A helical minibinder on the strand face of ribosomal protein bL21

The surface covered here is a patch of β-strands with charged edges. Its middle is greasy, built from the target's V4, L38, L39, V41, V46 and V47, with Y2 alongside. Around this lie the target's positive K6, K10 and R13, the polar Q11 and S12, and, on the far side, the negative D44 and D52 beside A48 and A49. The target is the large ribosomal subunit protein bL21 from Actinomycetota, a protein that binds ribosomal RNA.

The binder is a 66-residue minibinder that lays two helices, joined by a short loop, across this patch. Helix 1 reaches the alanines and D52 with K20, N21 and A24, and L38 with L28. The loop offers D37 and D39 to the target's K10. Helix 2 sets I45, I48, Y49, L52 and L56 over the strands, with E44 near the target's R13 and K55 and K59 near its D44.

No measured affinities stand behind anything below: the structures and the outcomes alike are computed predictions.

Target sequence: MYAVIKTGGKQSRVAQGQQLEVELLGRDIGDEVSFTPLLLVDGDTVVAAPTDLAGASVSARVLGESKGVKVRGFTYKNKSNQRKHWGHRQHYSTIEITSISTGS

Starting design, the first current lead: QEESESEEERKKALIAFYIKNIAALIWLLEDVINEGDDDEESREIKEIYIKLIIKLVKKLIKVLNQ

Modelled complex:
């Protein structure tokens, strides 16, 4: 069984036990968050209509924050501008999918 | 005779269910295409939607031919 959720404007396929990085949620480690799925697939059962998904949920636990930042070169840019990297200070949340529920 | 009417109502419900979910899948596919991303995850999501649309259309055709 898997679902599709939309986080930070991006659709991602998720399954129970999966870990993924999403746009920063502003939650503490250990917090539980939930998403309304865009799609549920369980074997031959496919549910995508919003009216059928209203009771469904994808639960996840926050594992931590990570910076989507590695060493960013001033390699060539050292000569150009000191502000080129301000947009790379966004943080991401790491979550683990704990359950996918169909509702009813 | 009465069983025929009950079976016809069940058939109509299945047709409506498949049509509703096919339309939703097409809308989701259009949404991910309009995002414009061309990374591996976006391609995987598009493929999922296309395969599921085909799957549900086949099921719908089977119900219509009953």
């Amino acid at each position: 069984m898997y679902a599709v959720i939309k986080t930070g404007g991006k659709q991602s396929r998720v399954a129970q036990g999966q870990q993924l990085e999403v746009e920063l949620l502003g939650r503490d480690i250990g917090d539980e968050v939930s998403f309304t799925p865009l799609l549920l697939v369980d074997g031959d059962t496919v549910v995508a209509a919003p009216t059928d998904l209203a009771g469904a949920s994808v639960s996840a636990r926050v594992l931590g924050e990570s910076k989507g930042v590695k060493v960013r070169g001033f390699t060539y840019k050292n000569k150009s501008n000191q502000r080129k990297h301000w947009g790379h200070r966004q943080h991401y949340s790491t979550i683990e999918i704990t359950s996918i529920s169909t509702g009813s | 005779q009465e069983e025929s009417e009950s079976e016809e109502e069940r058939k109509k419900a299945l047709i409506a269910f498949y049509i509703k979910n096919i339309a939703a899948l097409i809308w989701l596919l259009e949404d991910v295409i309009n995002e414009g991303d061309d990374d591996e995850e976006s391609r995987e999501i598009k493929e999922i939607y296309i395969k599921l649309i085909i799957k549900l259309v086949k099921k719908l055709i089977k119900v219509l031919n009953q």

1. Q: Does E35A leave binding unchanged?
A: Yes, predicted binding is about unchanged, and the current lead stays as it is. E35 sits near the end of helix 1, where it forms a salt bridge with the target's K6. The replacement A35 has no charge and makes no lasting contact with the target. The likely reading is that this one salt bridge, at the edge of the patch, adds little to the predicted binding.

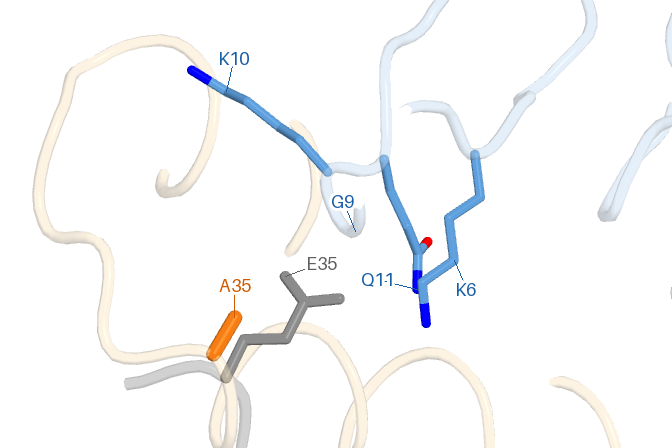
Close-up of E35A with the target's K6, G9, K10 and Q11; the old side chain is gray, the new one orange and the target's residues blue. In every panel, a dashed line is a polar contact in that particular model; a bond that most other predictions lack is treated as absent in the text.

2. Q: Could you please describe how the K20E + E44R + Y49S mutant fares against the target compared with the current lead?
A: It is predicted to fare worse, so none of the three is kept. K20, on helix 1, pairs with the target's D52 and lies against its A49; E20 puts a negative charge near that aspartate instead. On helix 2, E44 pairs with the target's R13, and R44 sets positive beside positive. Y49 loses both its hydrogen bond to the target's Q11 and its contact with L39, since S49 reaches neither. Two like-charge clashes and a lost aromatic ring probably all hurt, but the trial can't divide the blame.

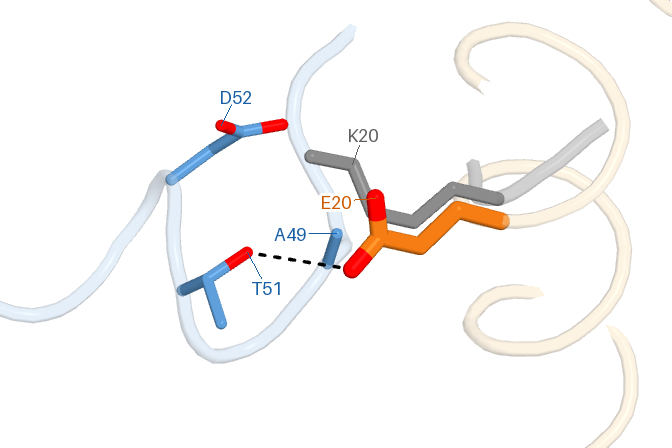
Close-up of K20E with the target's A49, T51 and D52.

3. Q: I'm sorry to bother you, but could you say whether F17Y + V32I + Y49H is a favourable change for binding the target?
A: Neutral: the prediction is about level, and the lead doesn't change. On helix 1, Y17 gains a side-chain hydrogen bond to the backbone of the target's V46, and the larger I32 now rests against the target's Q11. On helix 2, H49 keeps the hydrogen bond to Q11 that Y49 makes but gives up the contact with L39. Elsewhere, E35 loses its salt bridge with the target's K6. Gains and losses may simply offset each other.

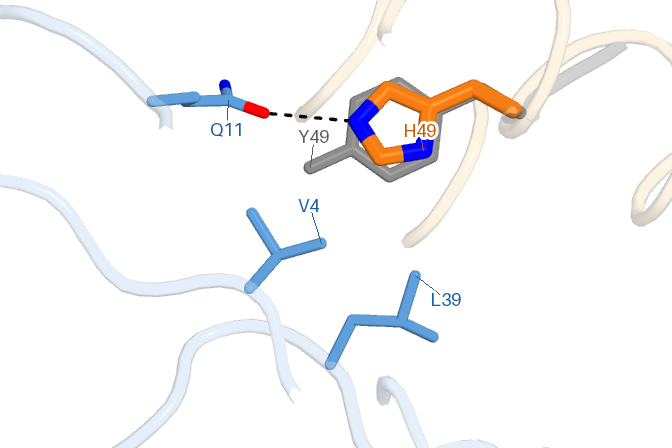
Close-up of Y49H with the target's V4, Q11 and L39.

4. Q: Would you be able to tell me whether D31E damages the interface between this binder and the target?
A: No, binding is predicted to hold at about the same level, and the lead keeps D31. This helix 1 residue has only slight contact with the target's Q11. Glutamate carries the same charge on a side chain one carbon longer, and E31 forms a salt bridge with the target's K6. As with E35A, a salt bridge to K6 seems to count for little here, whether it is lost or gained.

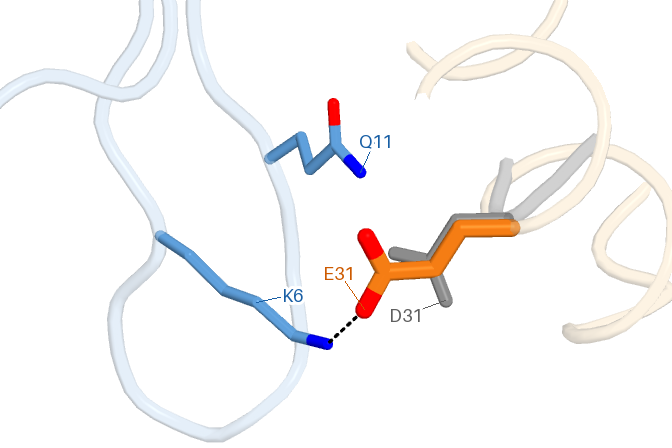
Close-up of D31E with the target's K6 and Q11.

5. Q: Tell me whether the L28F + I45H + Y49L mutant gains or loses affinity for the target.
A: It is predicted to lose affinity, and the lead stands. F28, on helix 1, still covers the target's L38 and adds A48. On helix 2, H45 swaps a greasy side chain for a polar one; it hydrogen-bonds to the target's Q11 and R13 but no longer touches S12. L49 can't make the hydrogen bond to Q11 that Y49 makes, and keeps only a weak touch on Q11 and L39. Salt bridges from E35 to K6 and from D39 to K10 also go. The losses on helix 2 are a plausible cause, though the three replacements are not separated.

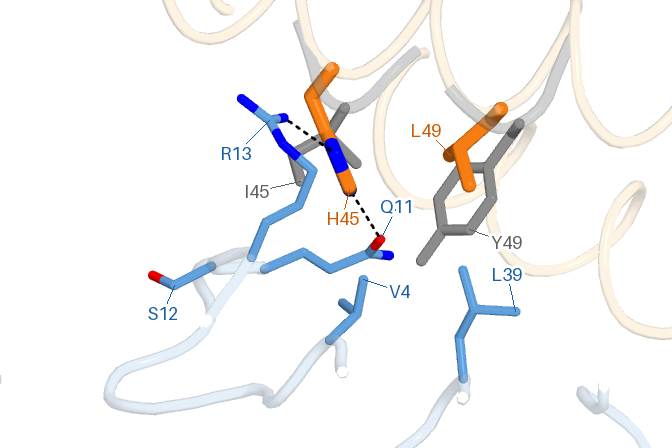
Close-up of I45H and Y49L with the target's V4, Q11, S12, R13 and L39.

6. Q: Does the L28E + D39S + I48F mutant show enhanced affinity over the current lead?
A: No, predicted affinity is diminished, and nothing is carried forward. E28 still lies against the target's L38 and adds a hydrogen bond to Q11. In the loop, S39 has no charge to offer the target's K10, so that salt bridge disappears. F48, on helix 2, spreads wider than I48, reaching V4 and L39 as well as Y2 and R13. The salt bridge between E44 and the target's R13 is lost too. The lost charge pairs may outweigh the added contact, but which replacement matters most is unresolved.

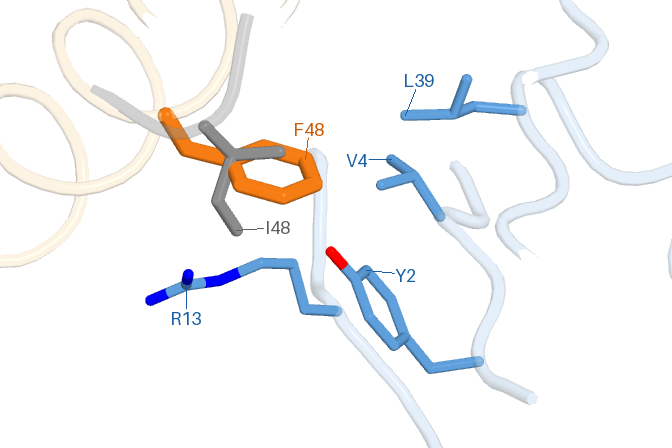
Close-up of I48F with the target's Y2, V4, R13 and L39.

7. Q: Does N21H + I48W + K55L leave binding unchanged?
A: Yes, it is predicted to be about unchanged, so the lead remains. H21, on helix 1, keeps the side-chain hydrogen bonds to the backbone of the target's A48 and A49 and adds one to D52. W48, on helix 2, covers more of the strands, adding V4, L39 and V41 to Y2 and R13. Against that, L55 drops the salt bridge with the target's D44 and the hydrogen bond to the backbone of G43. Salt bridges from E35 and E44 vanish as well, so larger greasy contacts may be paying for lost polar ones.

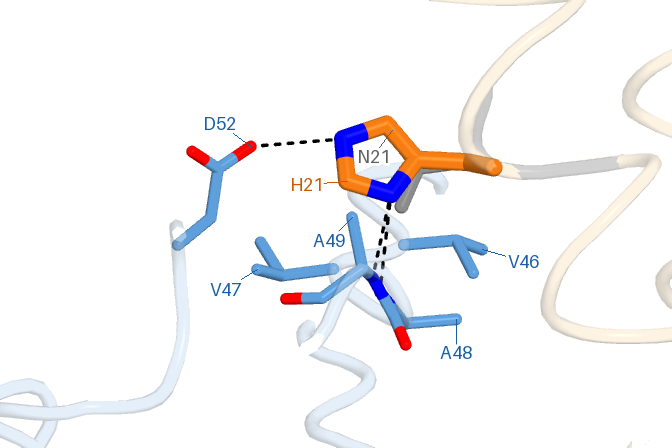
Close-up of N21H with the target's V46, V47, A48, A49 and D52, the old binder laid onto the new pose.

8. Q: Could you please describe how the E44Y mutant fares against the target compared with the current lead?
A: It is predicted to fare about equally, and the lead keeps E44. This helix 2 residue forms a salt bridge with the target's R13. Y44 has no charge, but its ring lies against the same arginine, while neighbouring I45 loses its contact with V4. An aromatic ring can sit well against an arginine, which may be why the salt bridge can be replaced here.

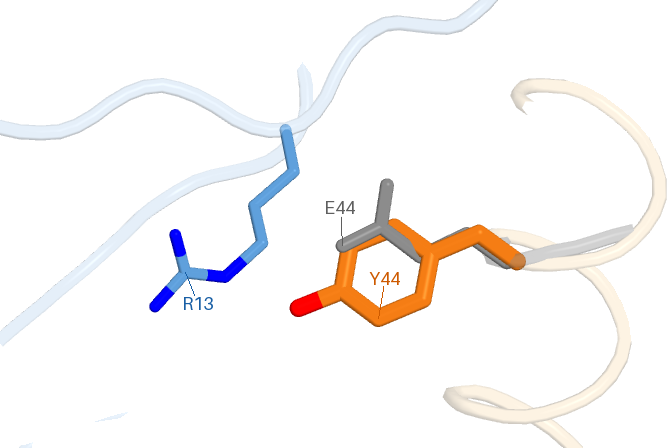
Close-up of E44Y with the target's R13.

9. Q: I'm sorry to bother you, but could you say whether F17V + I48L + K55I is a favourable change for binding the target?
A: Neutral, neither favourable nor harmful in the prediction; the lead is kept. V17, on helix 1, is too short to hold even the faint contacts F17 has with the target's V46 and D52. On helix 2, L48 still covers Y2 but leaves R13, and I55 loses the polar contacts of K55 with G43 and D44. The one gain is a hydrogen bond from N21 to the backbone of V46. On these contacts a decline would be no surprise, so they don't explain the level result.

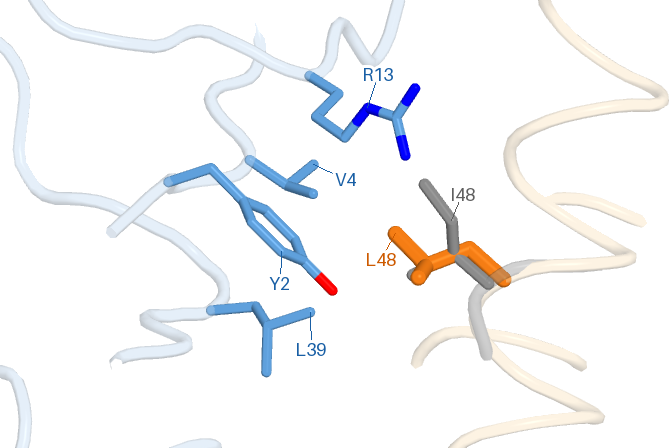
Close-up of I48L with the target's Y2, V4, R13 and L39.

10. Q: Would you be able to tell me whether L28R damages the interface between this binder and the target?
A: No, binding is predicted to hold about level, and L28 stays in the lead. L28 sits on helix 1 against the target's L38, and R28 touches the same leucine. Arginine's side chain is largely hydrocarbon before its charged tip, which probably lets it stand in for leucine. K59, on helix 2, also picks up a salt bridge with the target's D44.

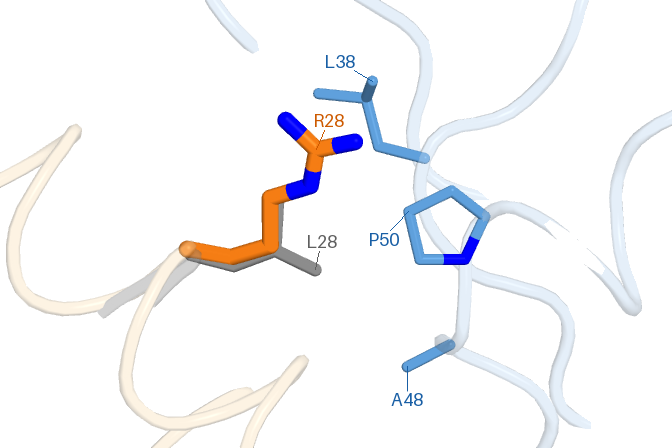
Close-up of L28R with the target's L38, A48 and P50.

11. Q: Tell me whether the L28Y + E44D + Y49H mutant gains or loses affinity for the target.
A: Neither; affinity is predicted to be about unchanged, and the lead stays. Y28 still covers the target's L38, adds A48, and hydrogen-bonds to the backbone of both. On helix 2, the shorter D44 loses the salt bridge with the target's R13, and H49 keeps the hydrogen bond to Q11 without the contact with L39. New contacts on helix 1, including K20 with T51, may balance these losses.

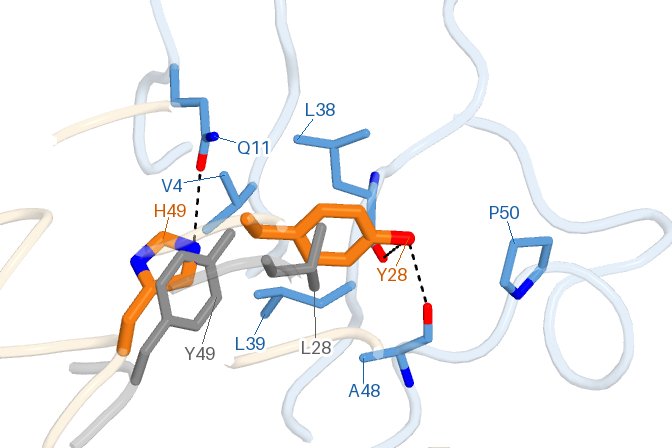
Close-up of L28Y and Y49H with the target's V4, Q11, L38, L39, A48 and P50.

12. Q: Does the D31E + D37E + L52D mutant show enhanced affinity over the current lead?
A: No, it is predicted to be comparable, and the lead is unchanged. E31 again forms a salt bridge with the target's K6, while E37, in the loop, loses the one D37 makes with K10. On helix 2, L52 rests on the target's L39 and V46. The binder's D52 keeps V46, gives up L39 and gains a hydrogen bond to Y2. Trading a greasy contact for a polar one seems affordable here, though three replacements are mixed together.

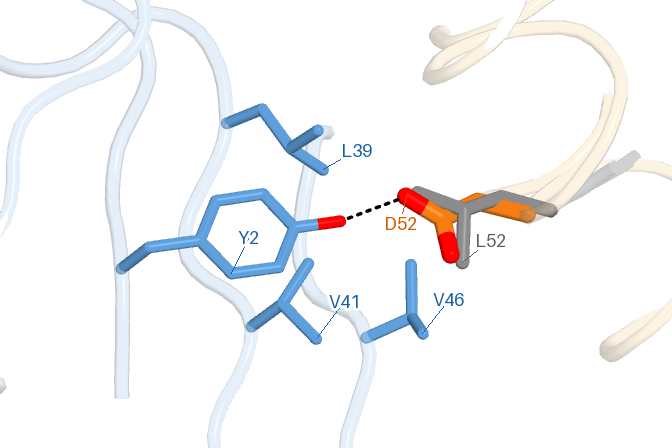
Close-up of L52D with the target's Y2, L39, V41 and V46.

13. Q: Does N21S + A24S + I48K leave binding unchanged?
A: No, predicted binding goes down, and all three are dropped. On helix 1, S21 is too short to keep the hydrogen bonds N21 makes to the backbone of the target's A48 and A49. S24 gains one to the backbone of A48 but no longer touches A49. On helix 2, K48 replaces a greasy residue with a positive charge close to the target's R13. That like-charge meeting is a likely contributor, but the serines may share in the loss.

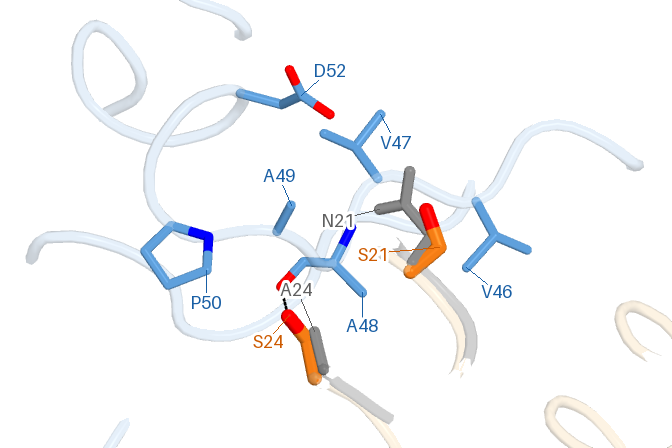
Close-up of N21S and A24S with the target's V46, V47, A48, A49, P50 and D52.

14. Q: Could you please describe how the E35Q mutant fares against the target compared with the current lead?
A: It is predicted to fare about equally, and E35 stays. Glutamine is close to glutamate in size but uncharged, so the salt bridge with the target's K6 goes. In its place, Q35 hydrogen-bonds to the backbone of G9. With E35A also level, this end of helix 1 appears tolerant.

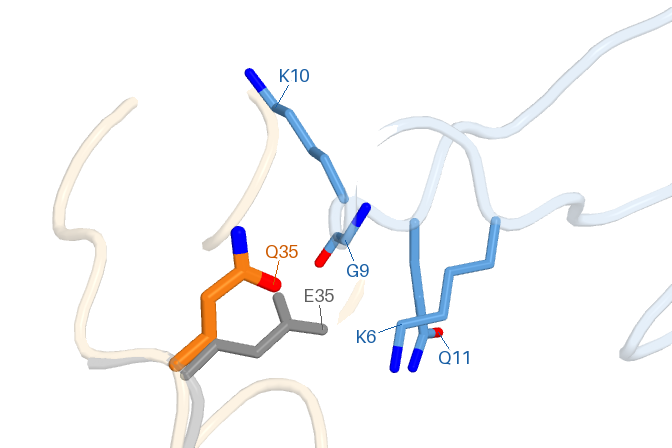
Close-up of E35Q with the target's K6, G9, K10 and Q11.

15. Q: I'm sorry to bother you, but could you say whether L52N is a favourable change for binding the target?
A: Yes, favourable: predicted binding is better, and L52N is carried forward in a new current lead. L52 sits on helix 2 over the target's L39 and V46. N52 keeps V46, leaves L39 and gains a hydrogen bond to Y2. L25, on helix 1, now covers L39, and F17 rests against the target's D52. Since this is a single replacement, the gain belongs to it. An uncharged polar side chain that can bond to Y2 while still touching V46 probably suits this spot.

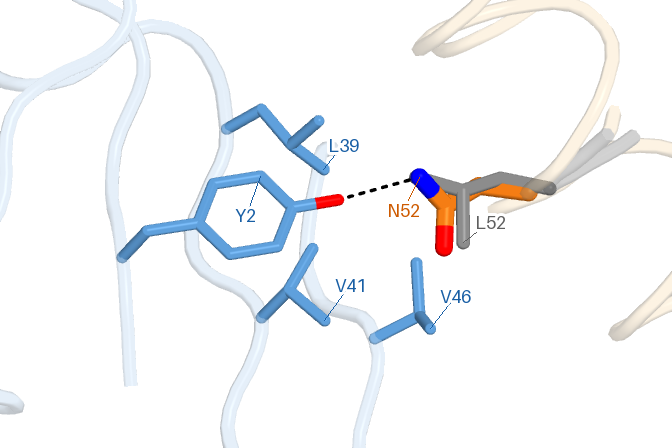
Close-up of L52N with the target's Y2, L39, V41 and V46.

16. Q: Would you be able to tell me whether K20R + D31E + I48M damages the interface between this binder and the target?
A: No, binding is predicted to hold about level with the new lead, which stays as it is. R20 does just what K20 does on helix 1, pairing with the target's D52 and touching A49. E31 forms a salt bridge with K6, but E35 loses its own. M48, on helix 2, is long and flexible and reaches V4 and L39 besides Y2 and R13, while I45 loses V4. These exchanges may roughly cancel.

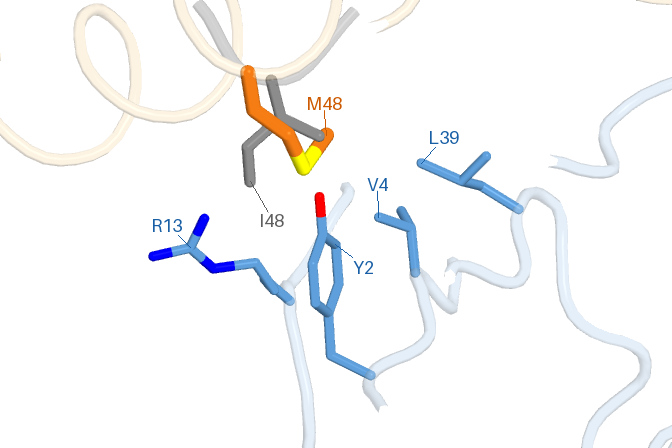
Close-up of I48M with the target's Y2, V4, R13 and L39.

17. Q: Tell me whether the E44D + I48L + L56F mutant gains or loses affinity for the target.
A: It is predicted to lose a great deal of affinity, and the lead stands. All three replacements are on helix 2. D44, like E44 in this lead, has only slight contact with the target's R13. L48 trades R13 for L39, and the bulkier F56 still lies against V46. Helix 1 suffers more: N21 loses its hydrogen bond to the target's D52, A24 its contact with A49, and L25 its contact with L39. E44D and I48L each sat in level mutants earlier, which points suspicion at the larger F56, but no trial isolates it.

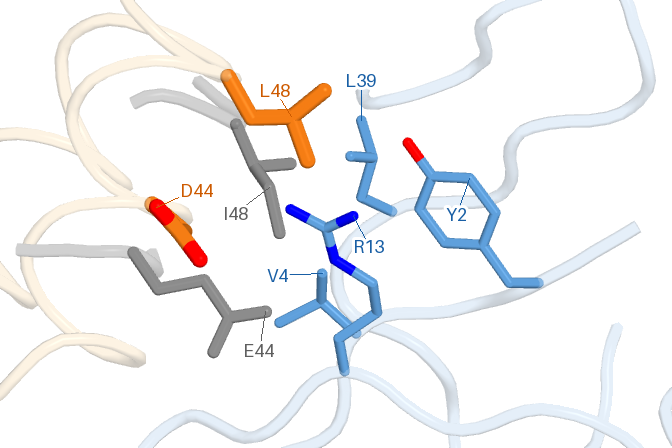
Close-up of E44D and I48L with the target's Y2, V4, R13 and L39.

18. Q: Does the I45M mutant show enhanced affinity over the current lead?
A: No, predicted affinity is diminished, and I45 is kept. On helix 2, I45 sits against the target's V4, Q11 and S12, and M45 touches the same three; Y49 even gains contact with Q11. The contacts therefore don't explain the loss. One possibility is that methionine's more flexible side chain pays a higher price for being held in place.

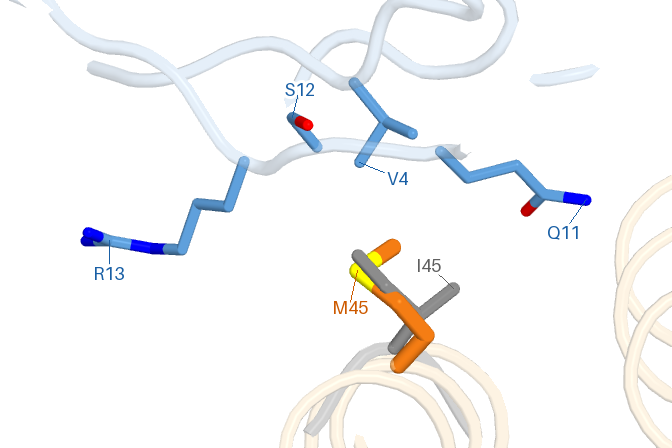
Close-up of I45M with the target's V4, Q11, S12 and R13.

19. Q: Does E5M + E7P + K20R leave binding unchanged?
A: No, predicted binding goes up, and all three replacements join L52N in the current lead. M5 and P7 lie at the start of the chain and, like the glutamates they replace, don't touch the target. R20 repeats the contacts of K20, a salt bridge with the target's D52 and a touch on A49. Small gains appear elsewhere, V32 with Q11 and Y49 with V4. The direct contacts don't account for the improvement, and credit can't be assigned among the three.

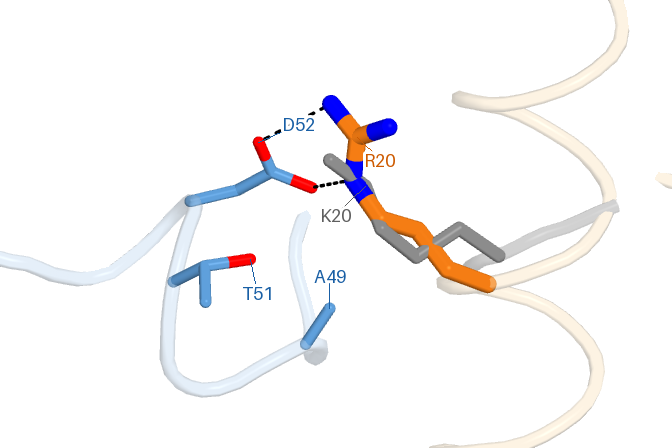
Close-up of K20R with the target's A49, T51 and D52.

The last lead is the best design overall. It differs from the start by E5M, E7P, K20R and L52N, and is predicted to bind far better than the start does.

Final design: QEESMSPEERKKALIAFYIRNIAALIWLLEDVINEGDDDEESREIKEIYIKNIIKLVKKLIKVLNQ

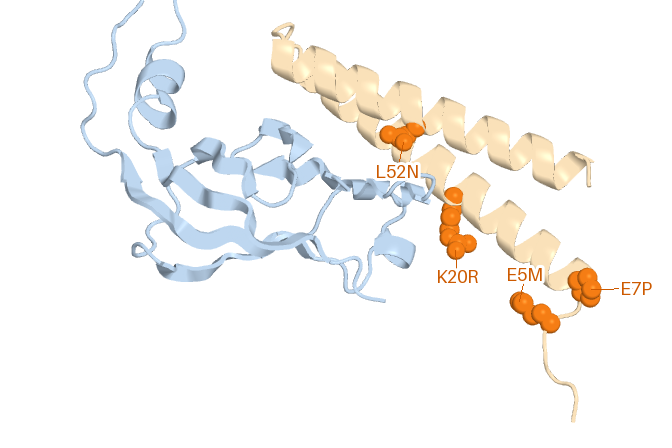
The whole final complex, target pale blue and binder pale orange, with the side chains that differ from the start as orange spheres.

What does this target want from a binder? Over the strands, the predictions favor greasy side chains at 45 and 48. Isoleucine is the safest choice at 45, where methionine alone is worse. Position 48 accepts tryptophan, leucine or methionine in level mutants, while lysine appears only in a worse one. At 49, a side chain that hydrogen-bonds to the target's Q11 looks useful: histidine appears in level mutants, serine and leucine in worse ones. At 52, asparagine is the clearest single gain, bonding to the target's Y2 while touching V46. At 56, leucine is the cautious choice.

Near the target's D52, a positive residue at 20 fits, whether lysine or arginine, and glutamate is best avoided. N21 and A24 suit the neighbouring alanines, with serine at both under suspicion. Position 28 is forgiving, since arginine alone holds level.

Around the target's K6, K10 and R13, negative residues make sensible partners, yet single salt bridges seem expendable: E35A, E35Q and E44Y all hold level. Adding positive charge near R13 is the thing to avoid, as both mutants that do so are predicted to be worse. Lastly, the gain that came with E5M and E7P is a reminder that replacements away from the interface may matter, even when the contacts can't say why.